# Antibody substitutions against a tail assembly chaperone

The target is a tail assembly chaperone: MATDKPTVHYSTAKLSKESKDVDPFRVALSNSKVITFPDLMALESEEAEELLDRIEQLRSTWNVLDDWLSKEDAALLRAEKLTRAQLLRLMKTASKYYQDEYADLGEAAASAR

The starting antibody Fv, numbered sequentially along each chain: VH: QVQLQESGPGLVKPSETLSLTCTVSGFSVKNKEWHWVRQAPGKGLEWLGVIMQFGDKYYNTPFTSRLTISVDTSKNQFSLKLSSVTAADTAVYYCARILFGSLSHWGQGTLVTVSS VL: EIVLTQSPDFQSVTPKEKVTITCRASQSVSKTLHWYQQKPDQSPKLLIKHASELISGIPSRFSGSGSGTDFTLTINSLEAEDAATYYCQQSYDAYYTFGQGTKLEIK

Co-folded model of the target and the binder:
Amino acid sequence: MATDKPTVHYSTAKLSKESKDVDPFRVALSNSKVITFPDLMALESEEAEELLDRIEQLRSTWNVLDDWLSKEDAALLRAEKLTRAQLLRLMKTASKYYQDEYADLGEAAASAR
Amino acid sequence: QVQLQESGPGLVKPSETLSLTCTVSGFSVKNKEWHWVRQAPGKGLEWLGVIMQFGDKYYNTPFTSRLTISVDTSKNQFSLKLSSVTAADTAVYYCARILFGSLSHWGQGTLVTVSS
Amino acid sequence: EIVLTQSPDFQSVTPKEKVTITCRASQSVSKTLHWYQQKPDQSPKLLIKHASELISGIPSRFSGSGSGTDFTLTINSLEAEDAATYYCQQSYDAYYTFGQGTKLEIK
Repeated sequence: MATDKPTVHYSTAKLSKESKDVDPFRVALSNSKVITFPDLMALESEEAEELLDRIEQLRSTWNVLDDWLSKEDAALLRAEKLTRAQLLRLMKTASKYYQDEYADLGEAAASAR
Repeated sequence: QVQLQESGPGLVKPSETLSLTCTVSGFSVKNKEWHWVRQAPGKGLEWLGVIMQFGDKYYNTPFTSRLTISVDTSKNQFSLKLSSVTAADTAVYYCARILFGSLSHWGQGTLVTVSS
Repeated sequence: EIVLTQSPDFQSVTPKEKVTITCRASQSVSKTLHWYQQKPDQSPKLLIKHASELISGIPSRFSGSGSGTDFTLTINSLEAEDAATYYCQQSYDAYYTFGQGTKLEIK
């Protein structure tokens, strides 16, 4: 938009006001109950980087999920008894959802490389 | 700012298909959770159904055979079709956006009257 | 299906009184219970999400509490503008349900 002018000063307070509302990734289970994968990009940056790295490594499922989901939602997901492949696919799908919601940030960073 | 607006015919004949569109502005319709709710005159809110982020659909049980919810990303719209309507389907129809499990944004509603 | 039952169905109240509306779920919905206000000829308006989280811009006289099956919406010191119908709604299940509504009128 050509109508916005640059500010002389930028601040973390101004950055907070410009926050994007991202719908959380919601998953309906086989019993129709809904669990939520919280927004990874809304976490503090060091937490987000650590968790995203573990998701991409595909070594552990429940260590990651217990850090990512609420205790209640993790328990509901455990009750689904998904196979390892199904669970890894779900985790990757949830992670990709958030990466896609913030793709404009990733696109700019990739261009700068 | 997110805005939702219902549109469609206000009068539908019995046995025909009620067809409504919700136009979304200020926000992309793609890969989001969208709901339809209705309210018959003088009655409470009745949830109709949802299309979830990756296309899964859940319809309130009485409507399972008659209801279709779909998304048109090219027009930034989602829609409702309710087949085989009767006078009991006369209601104000709302489209709504979910945020954190709650219906945070609602259209203004459109009255659909089913009458000969 | 998760049934939400509100009480009372209707209440006529005097301004500045405290009003309490209850919502009982047929099974636990944890804290995924939300409250809406609807005035005549208007769309519903979200007041409280997740049982107790007041929405920005809603007056502080509104509050919510509860978890599991029993939930309460409280209006401290009712104002004339609070005359409306109030609904609870659960999102614990992909099949959303609303309570039947509670109509408040000002005496």

Every structure and effect on binding here is computed, presumably a reasonable guess but not a measurement.

## Heavy-chain N31D

We begin with heavy-chain N31D, which is predicted to bind worse than the starting design. The asparagine, in CDR-H1, only grazes the target's Y97. With aspartate, the antibody cannot be placed reliably, so there are no new contacts to read. A negative charge may be unwelcome near the target's E101, which pairs with neighboring heavy-chain K32. The starting design remains our incumbent.

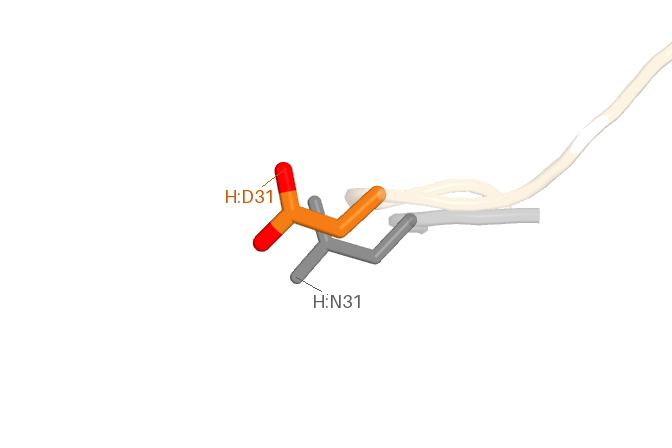
Heavy-chain N31D, with the old side chain in gray and the new in orange; target residues, blue in close-ups, are too distant to appear here. Each close-up shows one of several predicted models, with close polar atoms joined by dashes; the discussion ignores those that don't recur across predictions.

## Heavy-chain L99H

Heavy-chain L99H, in CDR-H3, leaves predicted affinity about the same. Leucine rests against the target's D23, whereas histidine hydrogen-bonds to both D21 and D23. A polar side chain suits this acidic loop, but heavy-chain E33 loses its packing against the target's R26, which may offset the gain. We keep the incumbent.

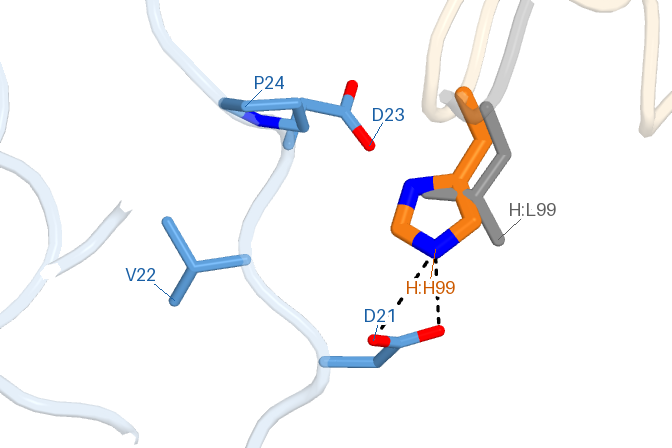
Heavy-chain L99H beside target residues D21, V22, D23 and P24.

## Heavy-chain I98L

Next door, heavy-chain I98L is predicted to be tolerated, with no clear gain. Both isomers lie against the target's R26, so the branching of the side chain seems to matter little here. Isoleucine stays.

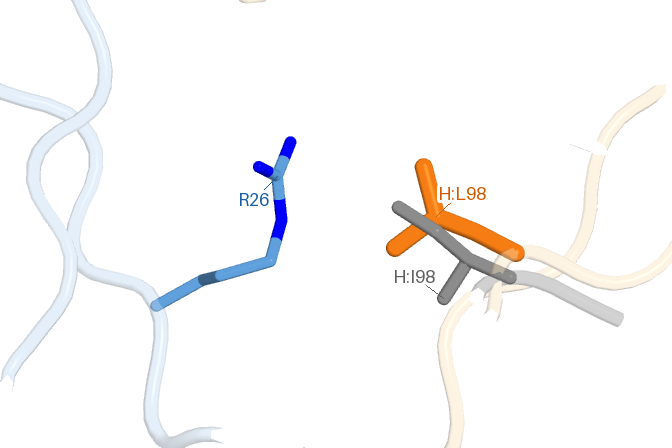
Heavy-chain I98L with the target's R26.

## Heavy-chain F54T

Moving to CDR-H2, the design with heavy-chain F54T is expected to be a stronger binder. Phenylalanine contacts the target's F25 and T93. Threonine keeps F25 and gives up T93, while adjacent heavy-chain Q53 gains a hydrogen bond to the target's Y97. Perhaps removing the bulky ring lets the glutamine reach that partner. This design becomes the incumbent.

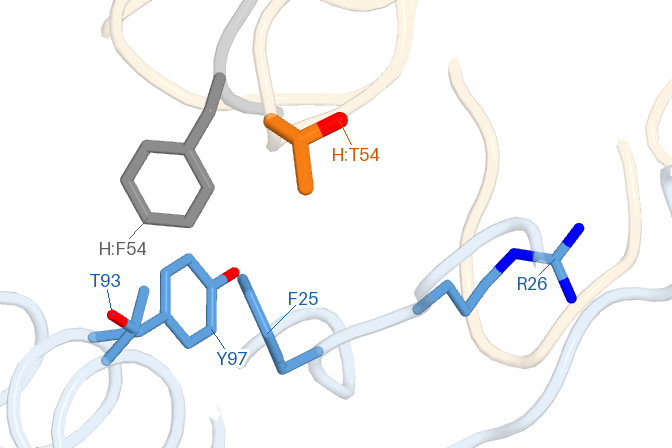
Heavy-chain F54T among target residues F25, R26, T93 and Y97.

## Light-chain Y95H/Y96F

Light-chain Y95H/Y96F, in CDR-L3, is strongly disfavored by the calculation. In the incumbent, Y95 leans on the target's S32 and Y96 hydrogen-bonds to the target's R26. Histidine offers a smaller ring, and phenylalanine lacks the hydroxyl. The variant has no trustworthy binding geometry, and we cannot divide the blame between the substitutions. Neither is kept.

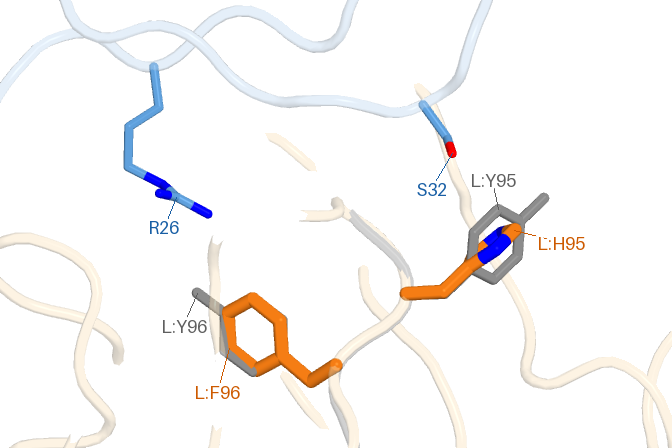
Light-chain Y95H/Y96F with the target's R26 and S32.

## Heavy-chain N31H/E33Q

With heavy-chain N31H/E33Q, predicted affinity decreases sharply. N31 only brushes the target's Y97, but E33 lies against the target's R26 and forms a salt bridge with it. Glutamine preserves the shape while removing the charge, making the salt bridge a natural suspect. However, the new complex is too uncertain to inspect, and the histidine could also contribute. The incumbent stands.

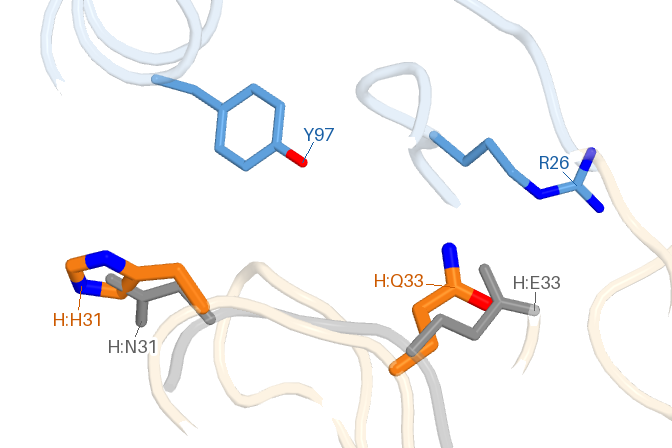
Heavy-chain N31H/E33Q with target residues R26 and Y97.

## Heavy-chain Q53V with light-chain D93N

Combining heavy-chain Q53V with light-chain D93N is predicted to be very damaging. Q53 hydrogen-bonds to the target's backbone at P24 and R26 and to its Y97, and also packs against F25 and Y97. A valine side chain cannot supply those bonds. Light-chain D93 hydrogen-bonds to the target's S32 and forms a salt bridge with K33, for which asparagine lacks the charge. Either loss could matter, but no dependable structure emerges to tell us. We discard both.

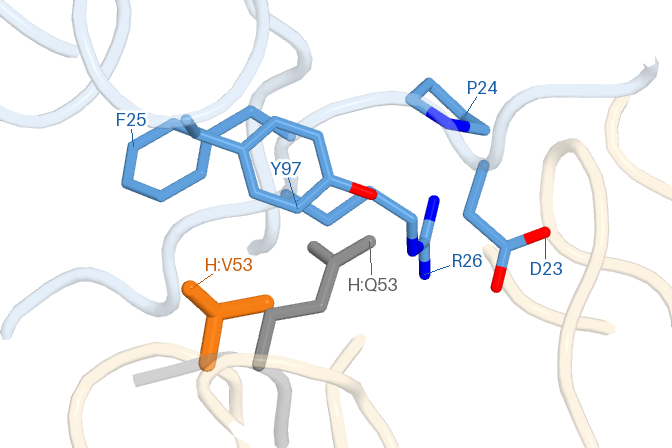
Heavy-chain Q53V with the target's D23, P24, F25, R26 and Y97.

## Light-chain D93H/A94Y

The light-chain D93H/A94Y design is expected to be a much weaker binder. Both original residues hold the target's S32, with A94 making a backbone-to-backbone hydrogen bond. Histidine removes the negative charge facing the target's K33, and tyrosine may crowd a place where the backbones come close. This remains inference, because the variant's position on the target is unresolved. The incumbent is unchanged.

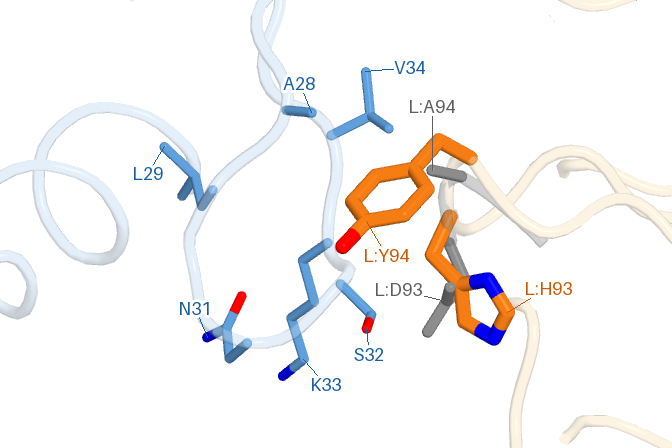
Light-chain D93H/A94Y near target residues A28, L29, N31, S32, K33 and V34.

## Heavy-chain L99H on the F54T background

Heavy-chain L99H returns, now alongside T54, and is predicted to bind better. Leucine here packs against the target's D21 and D23; histidine hydrogen-bonds to both and still packs against D21. Heavy-chain T54 also picks up the target's V27. Notice that the same substitution makes no clear difference in the starting design, so its value appears to depend on its surroundings. The incumbent now carries heavy-chain F54T/L99H.

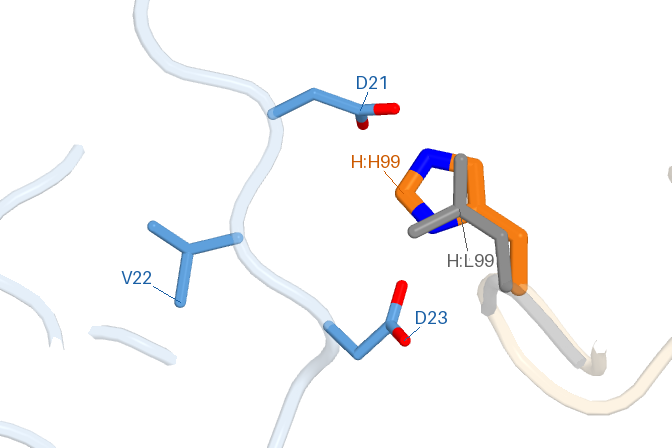
Heavy-chain L99H with the target's D21, V22 and D23.

## Light-chain S91D/D93Y

The calculation disfavors light-chain S91D/D93Y. S91 scarcely reaches the target's R26 and V34, and aspartate there gains a salt bridge with R26. But tyrosine at 93 merely rests against the target's S32 and K33, where D93 offers a hydrogen bond and a salt bridge. Heavy-chain T54 also loses the target's V27. Those losses may outweigh the new bridge, or the new aspartate may carry its own cost. We keep neither.

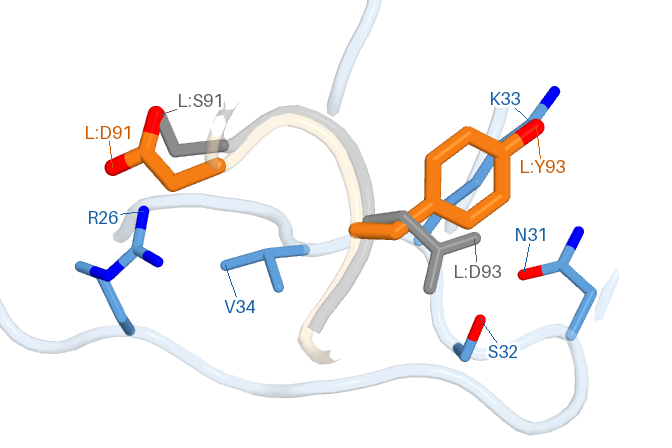
Light-chain S91D/D93Y with target residues R26, N31, S32, K33 and V34.

## Heavy-chain T54Y/I98D

Predicted affinity decreases with heavy-chain T54Y/I98D. Tyrosine contacts the target's F25, T93 and Y97 but gives up V27, while aspartate loses isoleucine's packing against R26 and sits loosely near it and the like-charged D23. Elsewhere, heavy-chain N31 gains the target's Y97 and E101, heavy-chain K32 gains D23, and heavy-chain Q53 loses F25. Added contacts, then, need not make a better design. The large ring, the new charge or both may be responsible, and the incumbent stays.

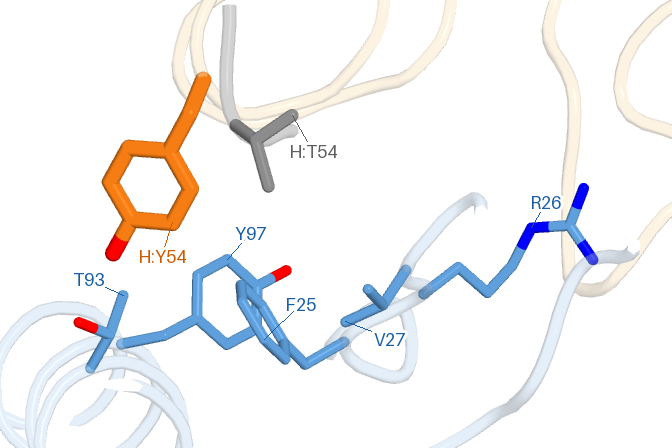
Heavy-chain T54Y among the target's F25, R26, V27, T93 and Y97.

## Heavy-chain H99Y with light-chain A94N

Heavy-chain H99Y with light-chain A94N is predicted to bind far worse. The longer tyrosine may be unable to reproduce histidine's hydrogen bonds to the target's D21 and D23. Asparagine could meanwhile disturb the backbone pairing between light-chain A94 and the target's S32. Without a reliable model of this complex we can check neither idea, and the pair is dropped.

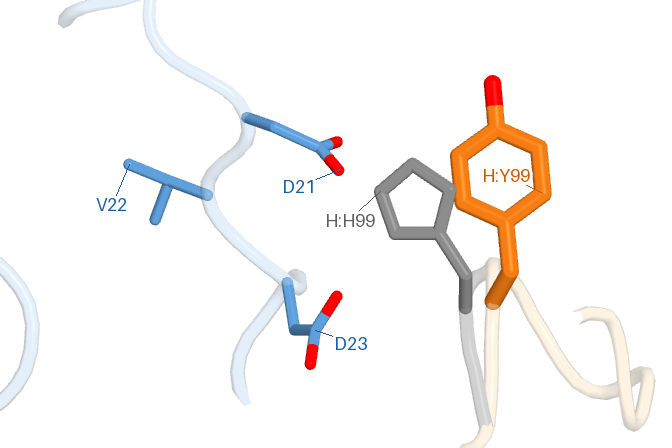
Heavy-chain H99Y laid onto the incumbent's pose, with target residues D21, V22 and D23.

## Heavy-chain Y58W

Heavy-chain Y58W, in CDR-H2, is predicted to be roughly neutral. Tyrosine sits against the target's A28, and the broader tryptophan covers both A28 and S32. Heavy-chain T54 loses the target's V27, so the changes may cancel. We retain tyrosine.

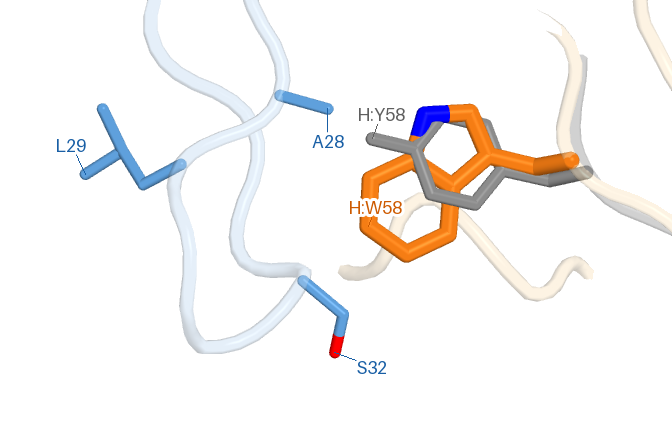
Heavy-chain Y58W beside the target's A28, L29 and S32.

## Heavy-chain G101S with light-chain Y96A

Heavy-chain G101S with light-chain Y96A is favored by the calculation. Here the target's R26 changes partners. Light-chain Y96 hydrogen-bonds to it, whereas alanine has no consistent target contact. Heavy-chain G101 hardly touches it, whereas serine supplies a hydrogen bond.

Around them, light-chain S91 gains a backbone hydrogen bond to R26, although heavy-chain I98 no longer packs against that arginine. Heavy-chain M52 now reaches the target's V34, and light-chain A94 settles against S32. Removing the ring may let the loops close in, but neither substitution is tested alone. Both join the incumbent.

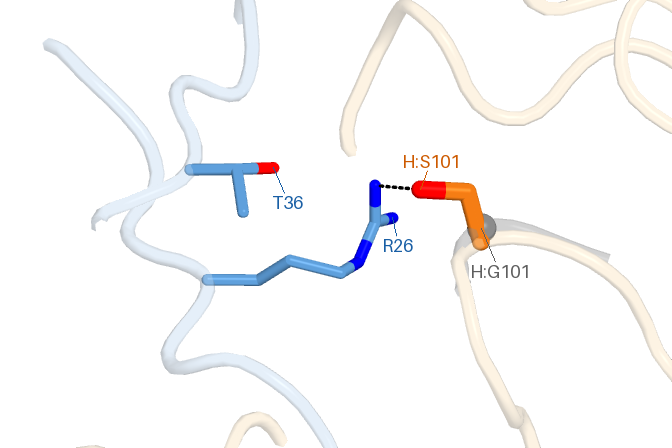
Heavy-chain G101S with target residues R26 and T36.

## Heavy-chain I98K with light-chain Y92I

Pairing heavy-chain I98K with light-chain Y92I brings a large decrease in predicted affinity. I98 now only skims the target's D23 and R26, and lysine would bring positive charge near that arginine. Light-chain Y92 packs against the target's K33, hydrogen-bonds to E72 and pairs its backbone with V34. Isoleucine could keep the backbone bond, but has neither ring nor hydroxyl. The modelled arrangement is too doubtful to settle the cause, and the incumbent holds.

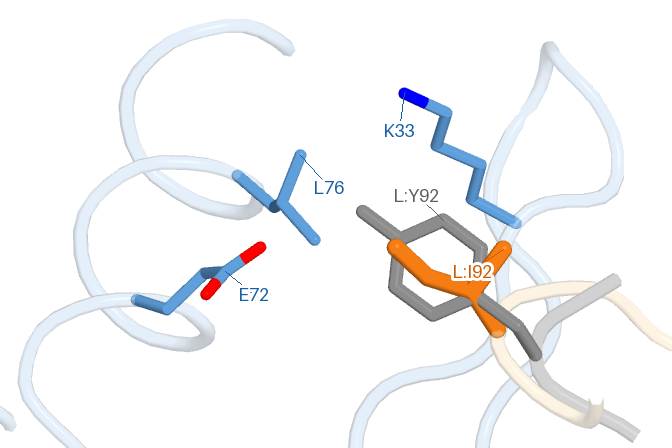
Light-chain Y92I with the target's K33, E72 and L76.

## Light-chain S91E

Light-chain S91E is expected to give a much weaker binder. You might imagine glutamate pairing with the target's R26, yet it only grazes R26 and V34, and serine's backbone hydrogen bond disappears. Heavy-chain S101 also loses its bond to R26, light-chain D93 its bond to the target's S32, and heavy-chain M52 its packing against V27. The longer, charged side chain probably disrupts a close fit. Serine stays.

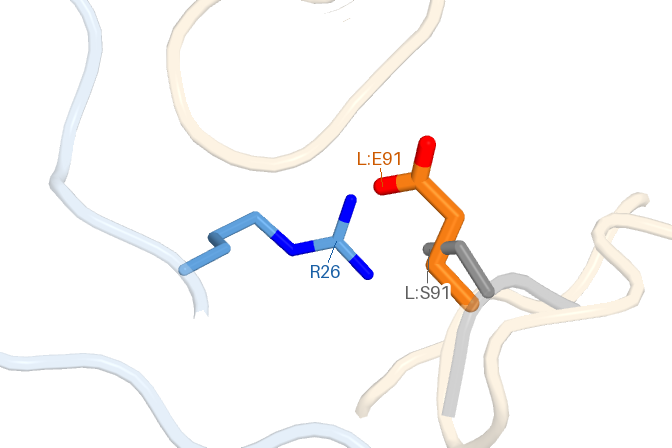
Light-chain S91E with the target's R26.

## Heavy-chain F54T/L99H/G101S with light-chain Y96A

The best design overall carries heavy-chain F54T/L99H/G101S and light-chain Y96A. It is predicted to bind far better than the start, and its interface is modelled with confidence.

Its sequence is: VH: QVQLQESGPGLVKPSETLSLTCTVSGFSVKNKEWHWVRQAPGKGLEWLGVIMQTGDKYYNTPFTSRLTISVDTSKNQFSLKLSSVTAADTAVYYCARIHFSSLSHWGQGTLVTVSS VL: EIVLTQSPDFQSVTPKEKVTITCRASQSVSKTLHWYQQKPDQSPKLLIKHASELISGIPSRFSGSGSGTDFTLTINSLEAEDAATYYCQQSYDAYATFGQGTKLEIK

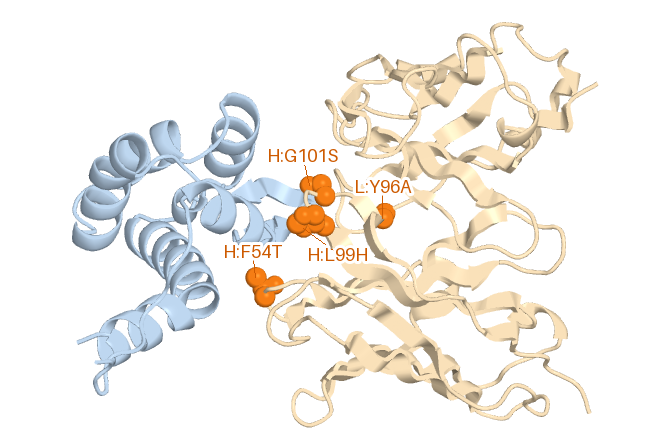
The whole final complex, with the target in pale blue, the antibody in pale orange and side chains that differ from the start as orange spheres.

So what does this target want? The predictions favor a close polar fit around its R26: an acid at heavy-chain 33, serine at light-chain 91, and serine at heavy-chain 101 together with alanine at light-chain 96. Heavy-chain M52 packs alongside.

At the target's acidic D21 and D23, they favor heavy-chain H99 as a hydrogen-bonding partner, with R97 supplying positive charge. Near the target's F25 and Y97, they favor glutamine at heavy-chain 53 and a compact threonine over phenylalanine at 54. Along the target's S32 to V34, the preferred designs keep light-chain Y92, D93, A94 and Y95, combining backbone pairing with polar and aromatic contacts.

Conservative substitutions at heavy-chain 58 and 98 appear tolerated. The predictions argue against aspartate at heavy-chain 31 and glutamate at light-chain 91. More tentatively, since the evidence comes from paired substitutions, they discourage charge at heavy-chain 98, bulk at light-chain 94, and giving up the polar contacts of heavy-chain E33 and Q53 or light-chain Y92 and D93.